# Substitutions at a Nanobody's Interface with a Hydrogenase Expression/Formation Protein

The starting design was a 121-residue nanobody directed at a hydrogenase expression/formation protein from Pseudomonadota. All structures and outcomes here were computed, and none was confirmed by experiment.

Target sequence: MNADTPSPSLRRLLQMPGIAALGQDDVEGFTAHGLTALFFTGNPTRYPEIDDLAVVLPELLKEFPDKFRVGVIDPDVERKLAVRFKVSVRPTLLFLRDGAVVLSLPRMRDWAVYIEEINKILSPERAA

Starting nanobody: QVQLVESGGGLVQAGGSLRLSCAASGRTSDIAMYGWFRQAPGKEREFVAVVFPASGYTDYAHSVKGRFTISRDNAKNTVYLQMNSLKPEDTAVYYCAVISIDESAREEDYWGQGTQVTVSS

Folding the sequences together gives this model.
Amino acid sequence: MNADTPSPSLRRLLQMPGIAALGQDDVEGFTAHGLTALFFTGNPTRYPEIDDLAVVLPELLKEFPDKFRVGVIDPDVERKLAVRFKVSVRPTLLFLRDGAVVLSLPRMRDWAVYIEEINKILSPERAA
Amino acid sequence: QVQLVESGGGLVQAGGSLRLSCAASGRTSDIAMYGWFRQAPGKEREFVAVVFPASGYTDYAHSVKGRFTISRDNAKNTVYLQMNSLKPEDTAVYYCAVISIDESAREEDYWGQGTQVTVSS
């Protein structure tokens, strides 16, 4: 019944170069190689932090140029994928390396948290 | 179209407080983010604080967390930065900025003219 149009912030995000909209059969191919981030959305009227992350995510890509790709999960397939990846909270930003989950960030987070956690998965052996 | 006017800067002794204001006018209903940034002479502009109107979420640079508080008066379209326990290192021009995203998903960034904050020993 609710054929929701994406919010202005989500529509802006989806128009940007390097941001993919992922439908039913796109996720496996998208996540198979390299570092990718899946953006699990939902209803931003109910969960307004979804729009906050949509505003922030392009800035994260600028901070890590050419380090990862972003896919926004189509609402029509999001429930099935959320069960598969054990995502229970929206928004969630889920990072996969070569198809395997390496980082899950539920809810809106402080900028420093995104920077620190992404740096860890980009350079894990430098933590020592 | 959004216009931003900062005020509240000035000279203050270390340990003192100031409250900056940023009055927004124009199409303020499309504002998706309010931020405060600062730039000291010879340095790059740096993030200070942000508030997202949709959720009320706030975030702060590590160097100001616990000392500065961003807040918003929705009725006046004004965002504030309460700066407590000021240090000489906080000396900078402080800028208000917004990201506006309209119903056509068009993004525009707007900046104020800046207000000088000087913290003396």

Residues are numbered sequentially along each chain, without an antibody numbering scheme.

In the nanobody's CDR2, Phe52 lay against target Asp52, Val55, Val56 and Met108, while Ser55 touched target Pro48 and Glu49 and hydrogen-bonded to Asp52. Binder Tyr57 and Asp59, with framework Lys65, engaged the target stretch from Met108 to Trp111. In CDR3, Ile101, Glu103, Ala105 and Glu107 met the target's N-terminal region around Arg11 and Arg12.

Each mutant was built from, and compared with, the best design so far, called the incumbent.

## CDR3 and the target's N-terminal region

When Ala105Gly was applied to the binder, predicted binding went up. Alanine had rested against target Arg11 and Arg12, whereas glycine only grazed them, along with Pro8 and Gln15. Binder Glu103 lost its salt bridge to Arg11, but binder Ser104 gained a backbone hydrogen bond to Gln15. Glycine's flexibility may have let the loop settle differently. This mutant became the incumbent.

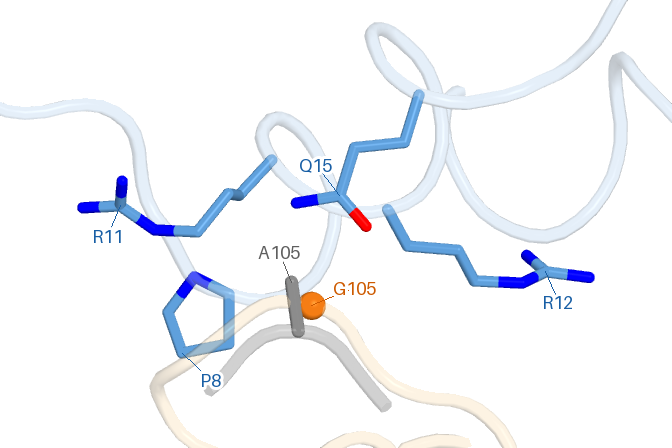
Ala105Gly near target Pro8, Arg11, Arg12 and Gln15, with the old side chain in gray, the new in orange and target residues in blue. In every panel, a dashed line is a polar contact in that particular model; the text counts only contacts that most of the models share.

Next came Tyr57Gln, Ile99Leu, Ser104Gln and Glu107Tyr, which together hurt predicted binding badly. The mutant could not be placed reliably, so its contacts were unknown. Tyr57 had lain against target Met108 and Arg109 and hydrogen-bonded to Asp110, a combination hard to reproduce without its ring. Tyrosine at 107 also removed the charge that had paired with target Arg12. Either loss could have mattered, and the incumbent stayed.

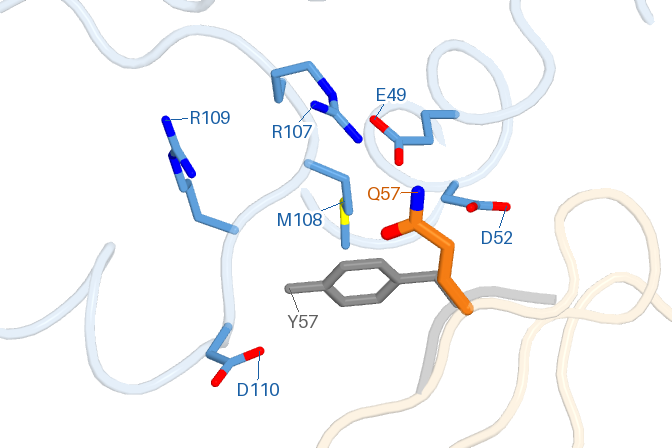
Tyr57Gln overlaid on the earlier pose, near target Met108, Arg109 and Asp110.

I'd call the set of Ala54Ser, Gly105Ala, Glu108Asp and Asp109Lys a predicted winner. Binder Ser54 added a hydrogen bond to the backbone of target Pro48, which alanine's side chain could not make. Binder Lys109 formed a salt bridge with target Glu59, despite lying near the like-charged Lys62; the old aspartate had made no lasting contact, and neither residue at 108 did.

Restoring Ala105 brought back its contacts with target Arg11 and Arg12. The Glu103 salt bridge returned too, and the Ser104 bond disappeared. The new polar contacts plausibly explained the gain, though neither was tested alone. All four substitutions were carried forward.

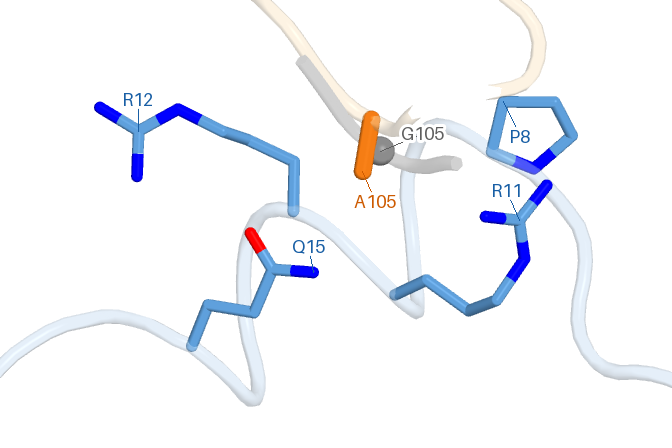
Gly105Ala beside target Pro8, Arg11, Arg12 and Gln15.

## CDR2 and the target loop around Asp110

The annotation for Phe52Leu, Tyr57Leu and Asp59Leu was strongly affinity-reducing, as modelled. No dependable pose emerged. Leucine kept hydrophobic character at 52 and 57 but lacked the broad faces of the rings. At 57 and 59 it also offered no side-chain hydrogen bonds, where the old residues had bonded to target Asp110 and the Trp111 backbone. Hydrophobicity alone seemed insufficient here.

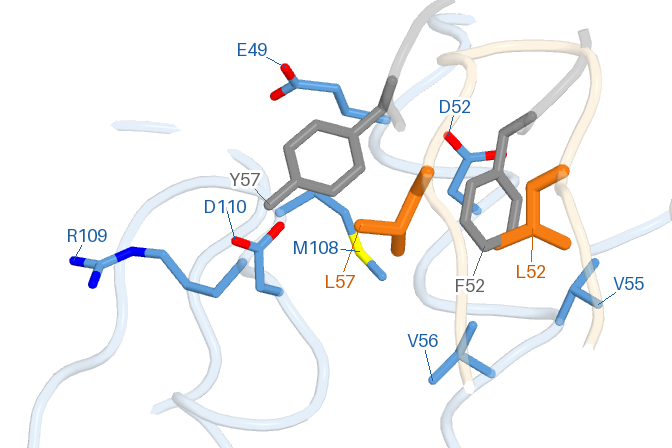
Phe52Leu and Tyr57Leu near target Val55, Val56, Met108, Arg109 and Asp110.

With Ala32Val, Ser55His, Tyr57Ile and Asp59Asn applied, predicted binding fell sharply. The binder's position became uncertain. Asparagine removed a negative charge beside target Asp110, which might have helped, but isoleucine gave up Tyr57's hydrogen bonding and histidine put a ring where a small serine had bonded to target Asp52. Binder Ala32, in CDR1, had only brushed the target.

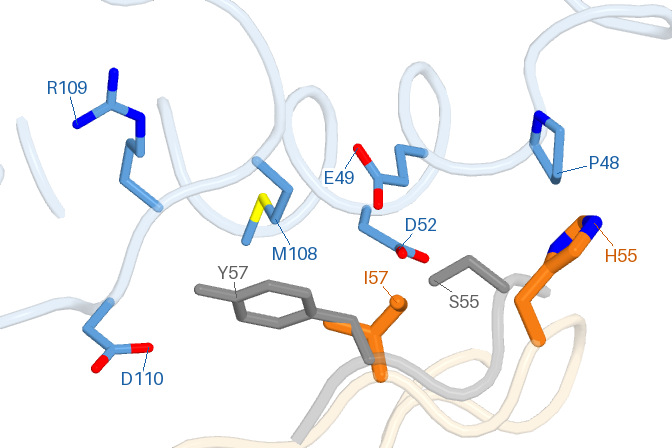
Tyr57Ile and Ser55His overlaid on the earlier pose, near target Glu49, Asp52 and Asp110.

Consider Tyr57Arg, Ala105Gly and Lys109Met. They greatly weakened predicted binding, although this mutant kept a pose. Binder Arg57 still lay against target Met108 and Arg109, formed salt bridges with Glu49 and Asp110, and bonded to the Met108 backbone instead of that of Asp110. Binder Ser54 gained a hydrogen bond to target Asp52.

Meanwhile, methionine at 109 lost the bridge to target Glu59, Gly105 made only light contact, and Glu103 lost its bridge to target Arg11. Since glycine had helped earlier, the other two substitutions were likelier causes. New salt bridges did not guarantee a better design, and the incumbent remained.

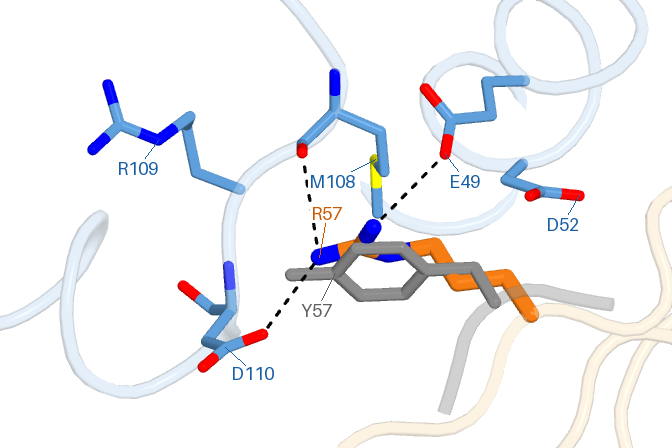
Tyr57Arg among target Glu49, Asp52, Met108, Arg109 and Asp110.

## The acidic patch at Glu49 and Asp52, and its surroundings

I'd rate Ala32Ser, Ser55Asp and Ile101Phe a heavy loser for predicted binding. The mutant had no trustworthy placement. Aspartate at 55 would have brought a negative charge next to target Glu49 and Asp52, where the neutral serine had made a hydrogen bond. Phenylalanine may also have been too bulky for Ile101's place against target Pro8 and Ser9.

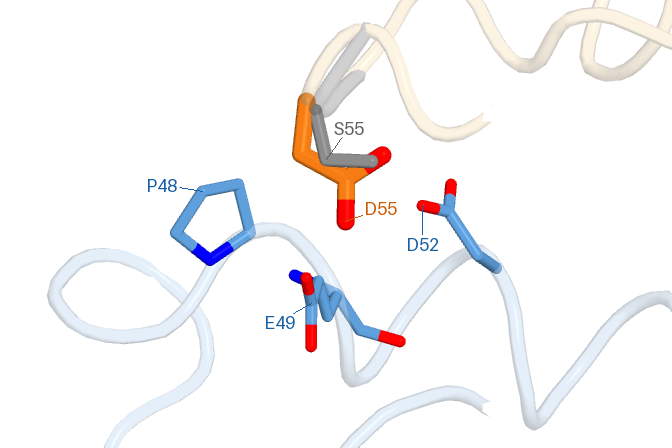
Ser55Asp overlaid on the earlier pose, beside target Pro48, Glu49 and Asp52.

For Ala32Thr, Ser55Ala and Glu107Gln, the computed annotation was strongly affinity-reducing. The pose was again unresolved. Alanine was small enough for position 55 but lacked the hydroxyl that bonded to target Asp52. Glutamine removed a charge that had sat near both target Arg12 and the like-charged Glu59, an ambiguous trade. The hydroxyl was a plausible cause, but was not isolated.

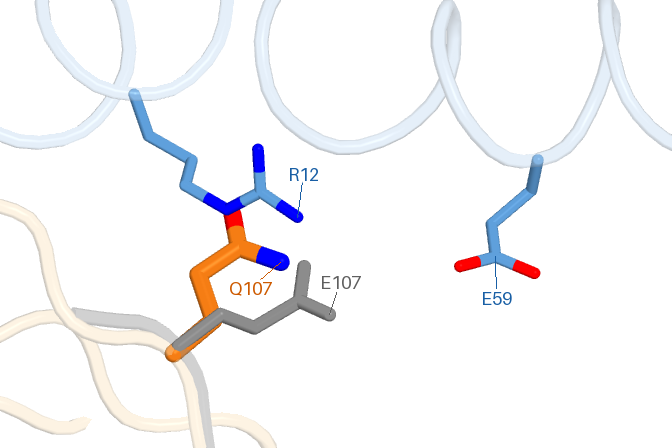
Glu107Gln overlaid on the earlier pose, near target Arg12 and Glu59.

When Ser55Leu, Ile101Tyr, Glu103Pro and Lys109Leu were introduced, predicted binding dropped steeply. No reliable complex was obtained. The substitutions removed the side chains that had hydrogen-bonded to target Asp52 and formed salt bridges with Arg11 and Glu59, while enlarging the residue facing Pro8 and Ser9. Blame could not be assigned to any one of them.

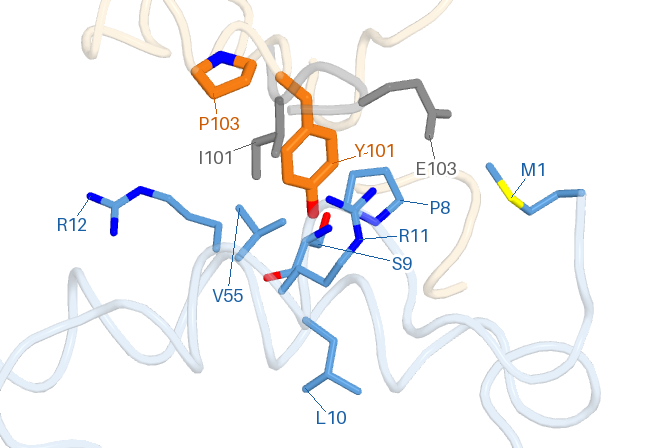
Ile101Tyr and Glu103Pro overlaid on the earlier pose, near target Pro8, Ser9, Arg11 and Arg12.

## CDR2's contacts from Pro48 to Trp111

Take Tyr57Ile, Asp59Asn and Ser104Thr. They did severe harm to predicted binding, leaving the pose in doubt. Binder Ser104 had only skimmed target Arg11 and Gln15, so suspicion fell on the pair facing target Asp110. As before, neutralizing Asp59 did not rescue a mutant lacking Tyr57.

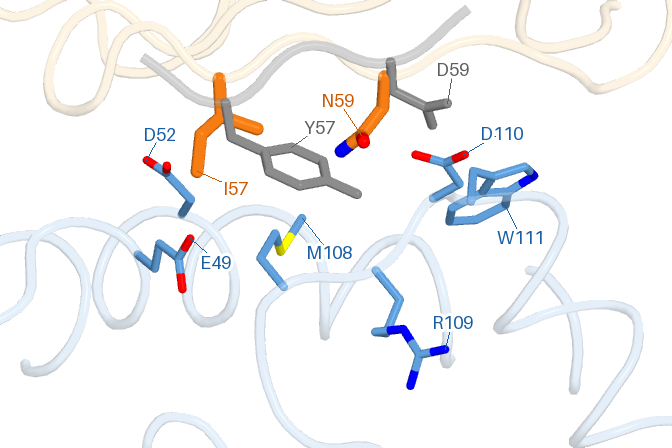
Tyr57Ile and Asp59Asn near target Met108, Arg109, Asp110 and Trp111.

I'd call Ser54Asn, Asp59Arg and Ile101Leu a predicted loser by a wide margin. Arginine looked complementary to target Asp110, yet the mutant could not be positioned with confidence. Binder Asp59 had accepted a hydrogen bond from the target's Trp111 backbone, a role arginine fills poorly, and binder Lys65 already paired with Asp110. The other substitutions may have disturbed the fit around target Pro48 and Pro8.

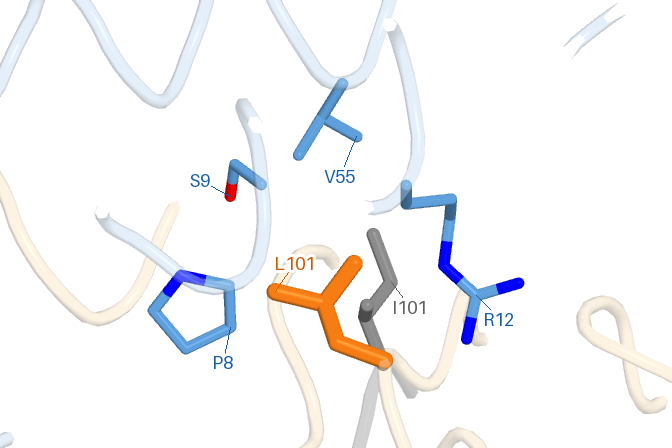
Ile101Leu near target Pro8, Ser9, Arg12 and Val55.

Ser55Met, on its own, earned a predicted annotation of strongly affinity-reducing. This single substitution was enough to lose a credible pose. Serine had nestled against target Pro48 and Glu49 while bonding to Asp52, and methionine was longer and had no hydroxyl. The site seemed to need a small hydrogen-bond donor, which also fitted the results with histidine, aspartate, alanine and leucine.

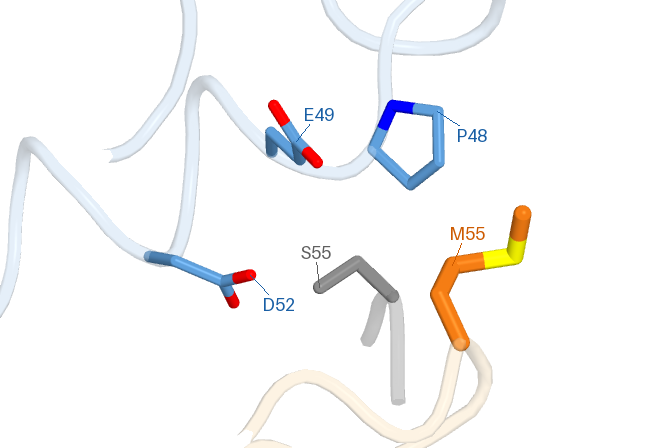
Ser55Met overlaid on the earlier pose, beside target Pro48, Glu49 and Asp52.

Applying Phe52Leu, Tyr57Ser and Ala105Gly sent predicted binding far down. The mutant found no convincing placement. Serine retained a hydroxyl at 57 but probably could not reach as tyrosine had, and leucine offered less surface to target Val55, Val56 and Met108. Given glycine's earlier benefit, the missing rings were the likelier explanation.

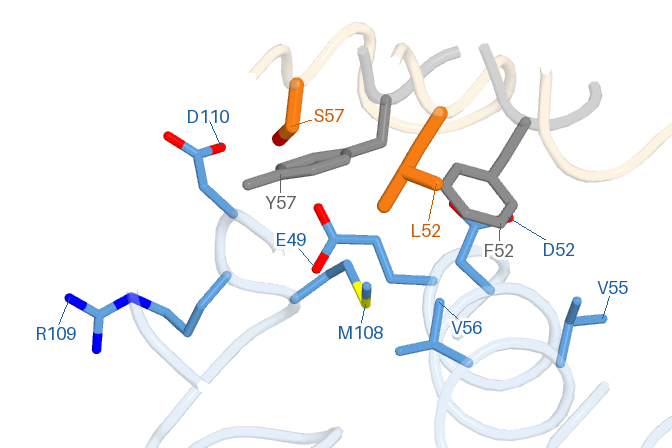
Phe52Leu and Tyr57Ser near target Val55, Val56, Met108 and Asp110.

Then came Ala32Val, Ser55His, Tyr57Arg and Ala105Asp, which hurt predicted binding greatly. Charge pairing might have favored Arg57 near target Asp110 and Asp105 near target Arg11 and Arg12, but no reliable pose supported either idea. Replacing both Ser55 and Tyr57 probably outweighed any such attraction, and the incumbent stood.

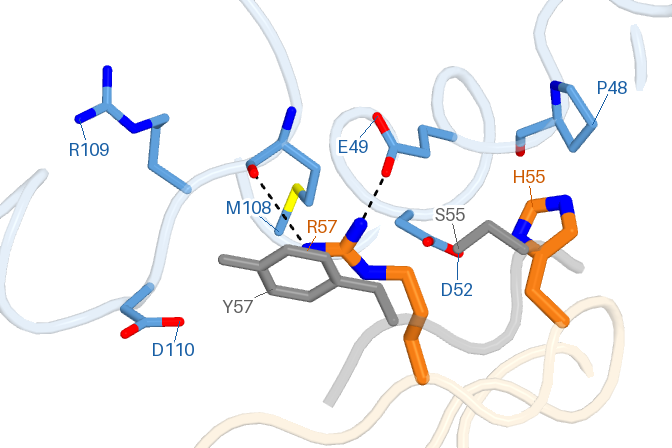
Tyr57Arg and Ser55His near target Pro48, Glu49, Asp52 and Asp110.

## The interface rim and the patch around Val55

I'd call Pro53Arg, Thr58Leu and Glu103Pro a winner for predicted binding. Binder Arg53 just reached target Asp52, where proline had made no lasting contact, and Leu58 only grazed target Asp110, as threonine had. Pro103 gave up the backbone hydrogen bond and salt bridge to target Arg11, and binder Ala105 drew away from Arg11 and Arg12.

However, binder Ser54 now rested against target Pro48, and both Ser54 and Ser55 gained backbone hydrogen bonds to target Asp52. Removing Pro53 may have freed CDR2 to seat more closely, although no substitution was isolated. This mutant became the incumbent.

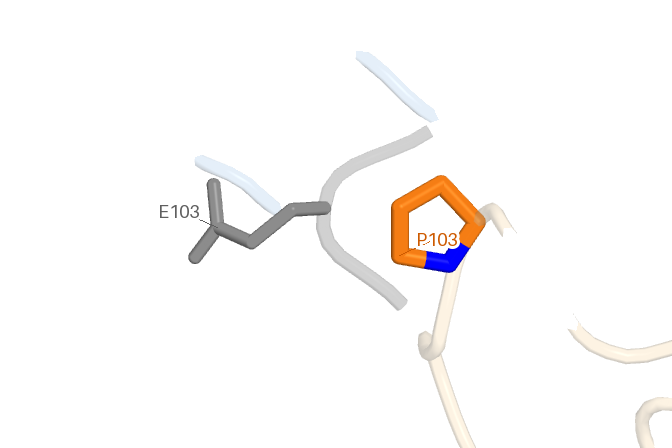
Glu103Pro with the old binder overlaid on the new pose, and no target residue close enough to be drawn.

The predicted annotation for Phe52Tyr, Ser54Thr, Ile99Asn and Asp108Pro was strongly affinity-reducing. The pose could no longer be trusted. Tyrosine added a hydroxyl in a largely hydrophobic patch, and threonine may have crowded target Pro48. Asparagine made position 99 polar where isoleucine had lain against target Val55 and Glu59, and proline removed binder Asp108's salt bridge to target Arg12. Any of these could have contributed, and none was kept.

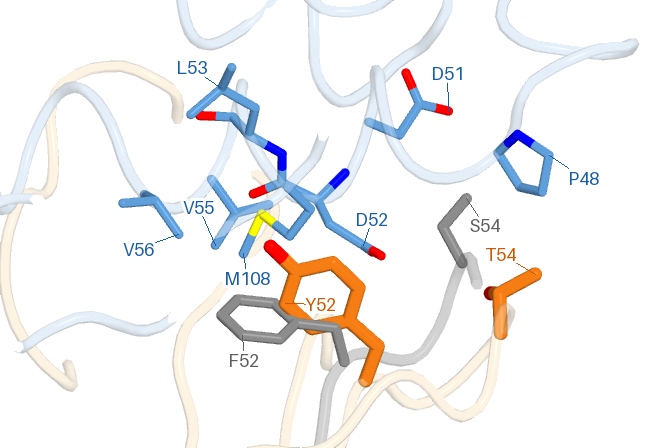
Phe52Tyr and Ser54Thr overlaid on the earlier pose, near target Pro48, Asp52, Val55, Val56 and Met108.

## The complete interface

The best design carried Pro53Arg, Ala54Ser, Thr58Leu, Glu103Pro, Glu108Asp and Asp109Lys. Its predicted binding was far better than the starting design's, and its interface was modelled with confidence.

Final nanobody: QVQLVESGGGLVQAGGSLRLSCAASGRTSDIAMYGWFRQAPGKEREFVAVVFRSSGYLDYAHSVKGRFTISRDNAKNTVYLQMNSLKPEDTAVYYCAVISIDPSAREDKYWGQGTQVTVSS

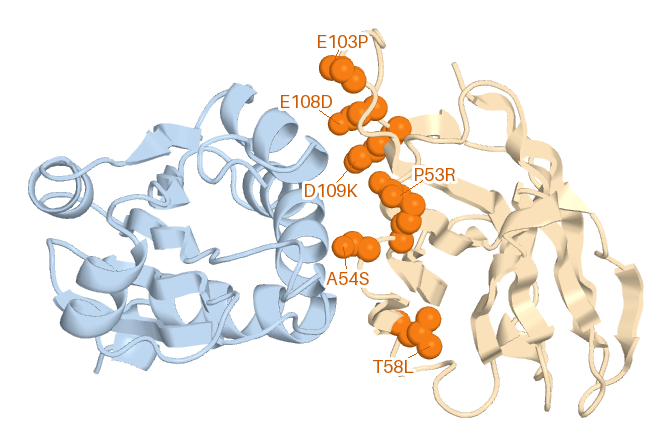
The final complex, with the target in pale blue, the binder in pale orange and side chains differing from the start as orange spheres.

The predictions favored a binder anchored by CDR2. They favored small hydroxyl-bearing residues at 54 and 55 against target Pro48 and Asp52, with the most direct evidence for Ser55. They also favored phenylalanine at 52 over the target's Val55, Val56 and Met108, and tyrosine at 57 for both surface contact and hydrogen bonding to target Asp110. Binder Asp59 bonded to the target's Trp111 backbone, while binder Lys65 paired with Asp110.

Around this core, the favored design placed binder Ala32 and Ile99 against target Val55, and Ile101 against target Pro8, Ser9 and Arg12. Binder Asp108 and Lys109 complemented target Arg12 and Glu59, respectively, whereas the salt bridge to target Arg11 was dispensable.

The predictions argued against bulk or loss of the hydroxyl at binder position 55. Every mutant replacing Phe52, Tyr57 or Asp59 also fared poorly, even when the new charge looked complementary, though those substitutions were only tested in combination.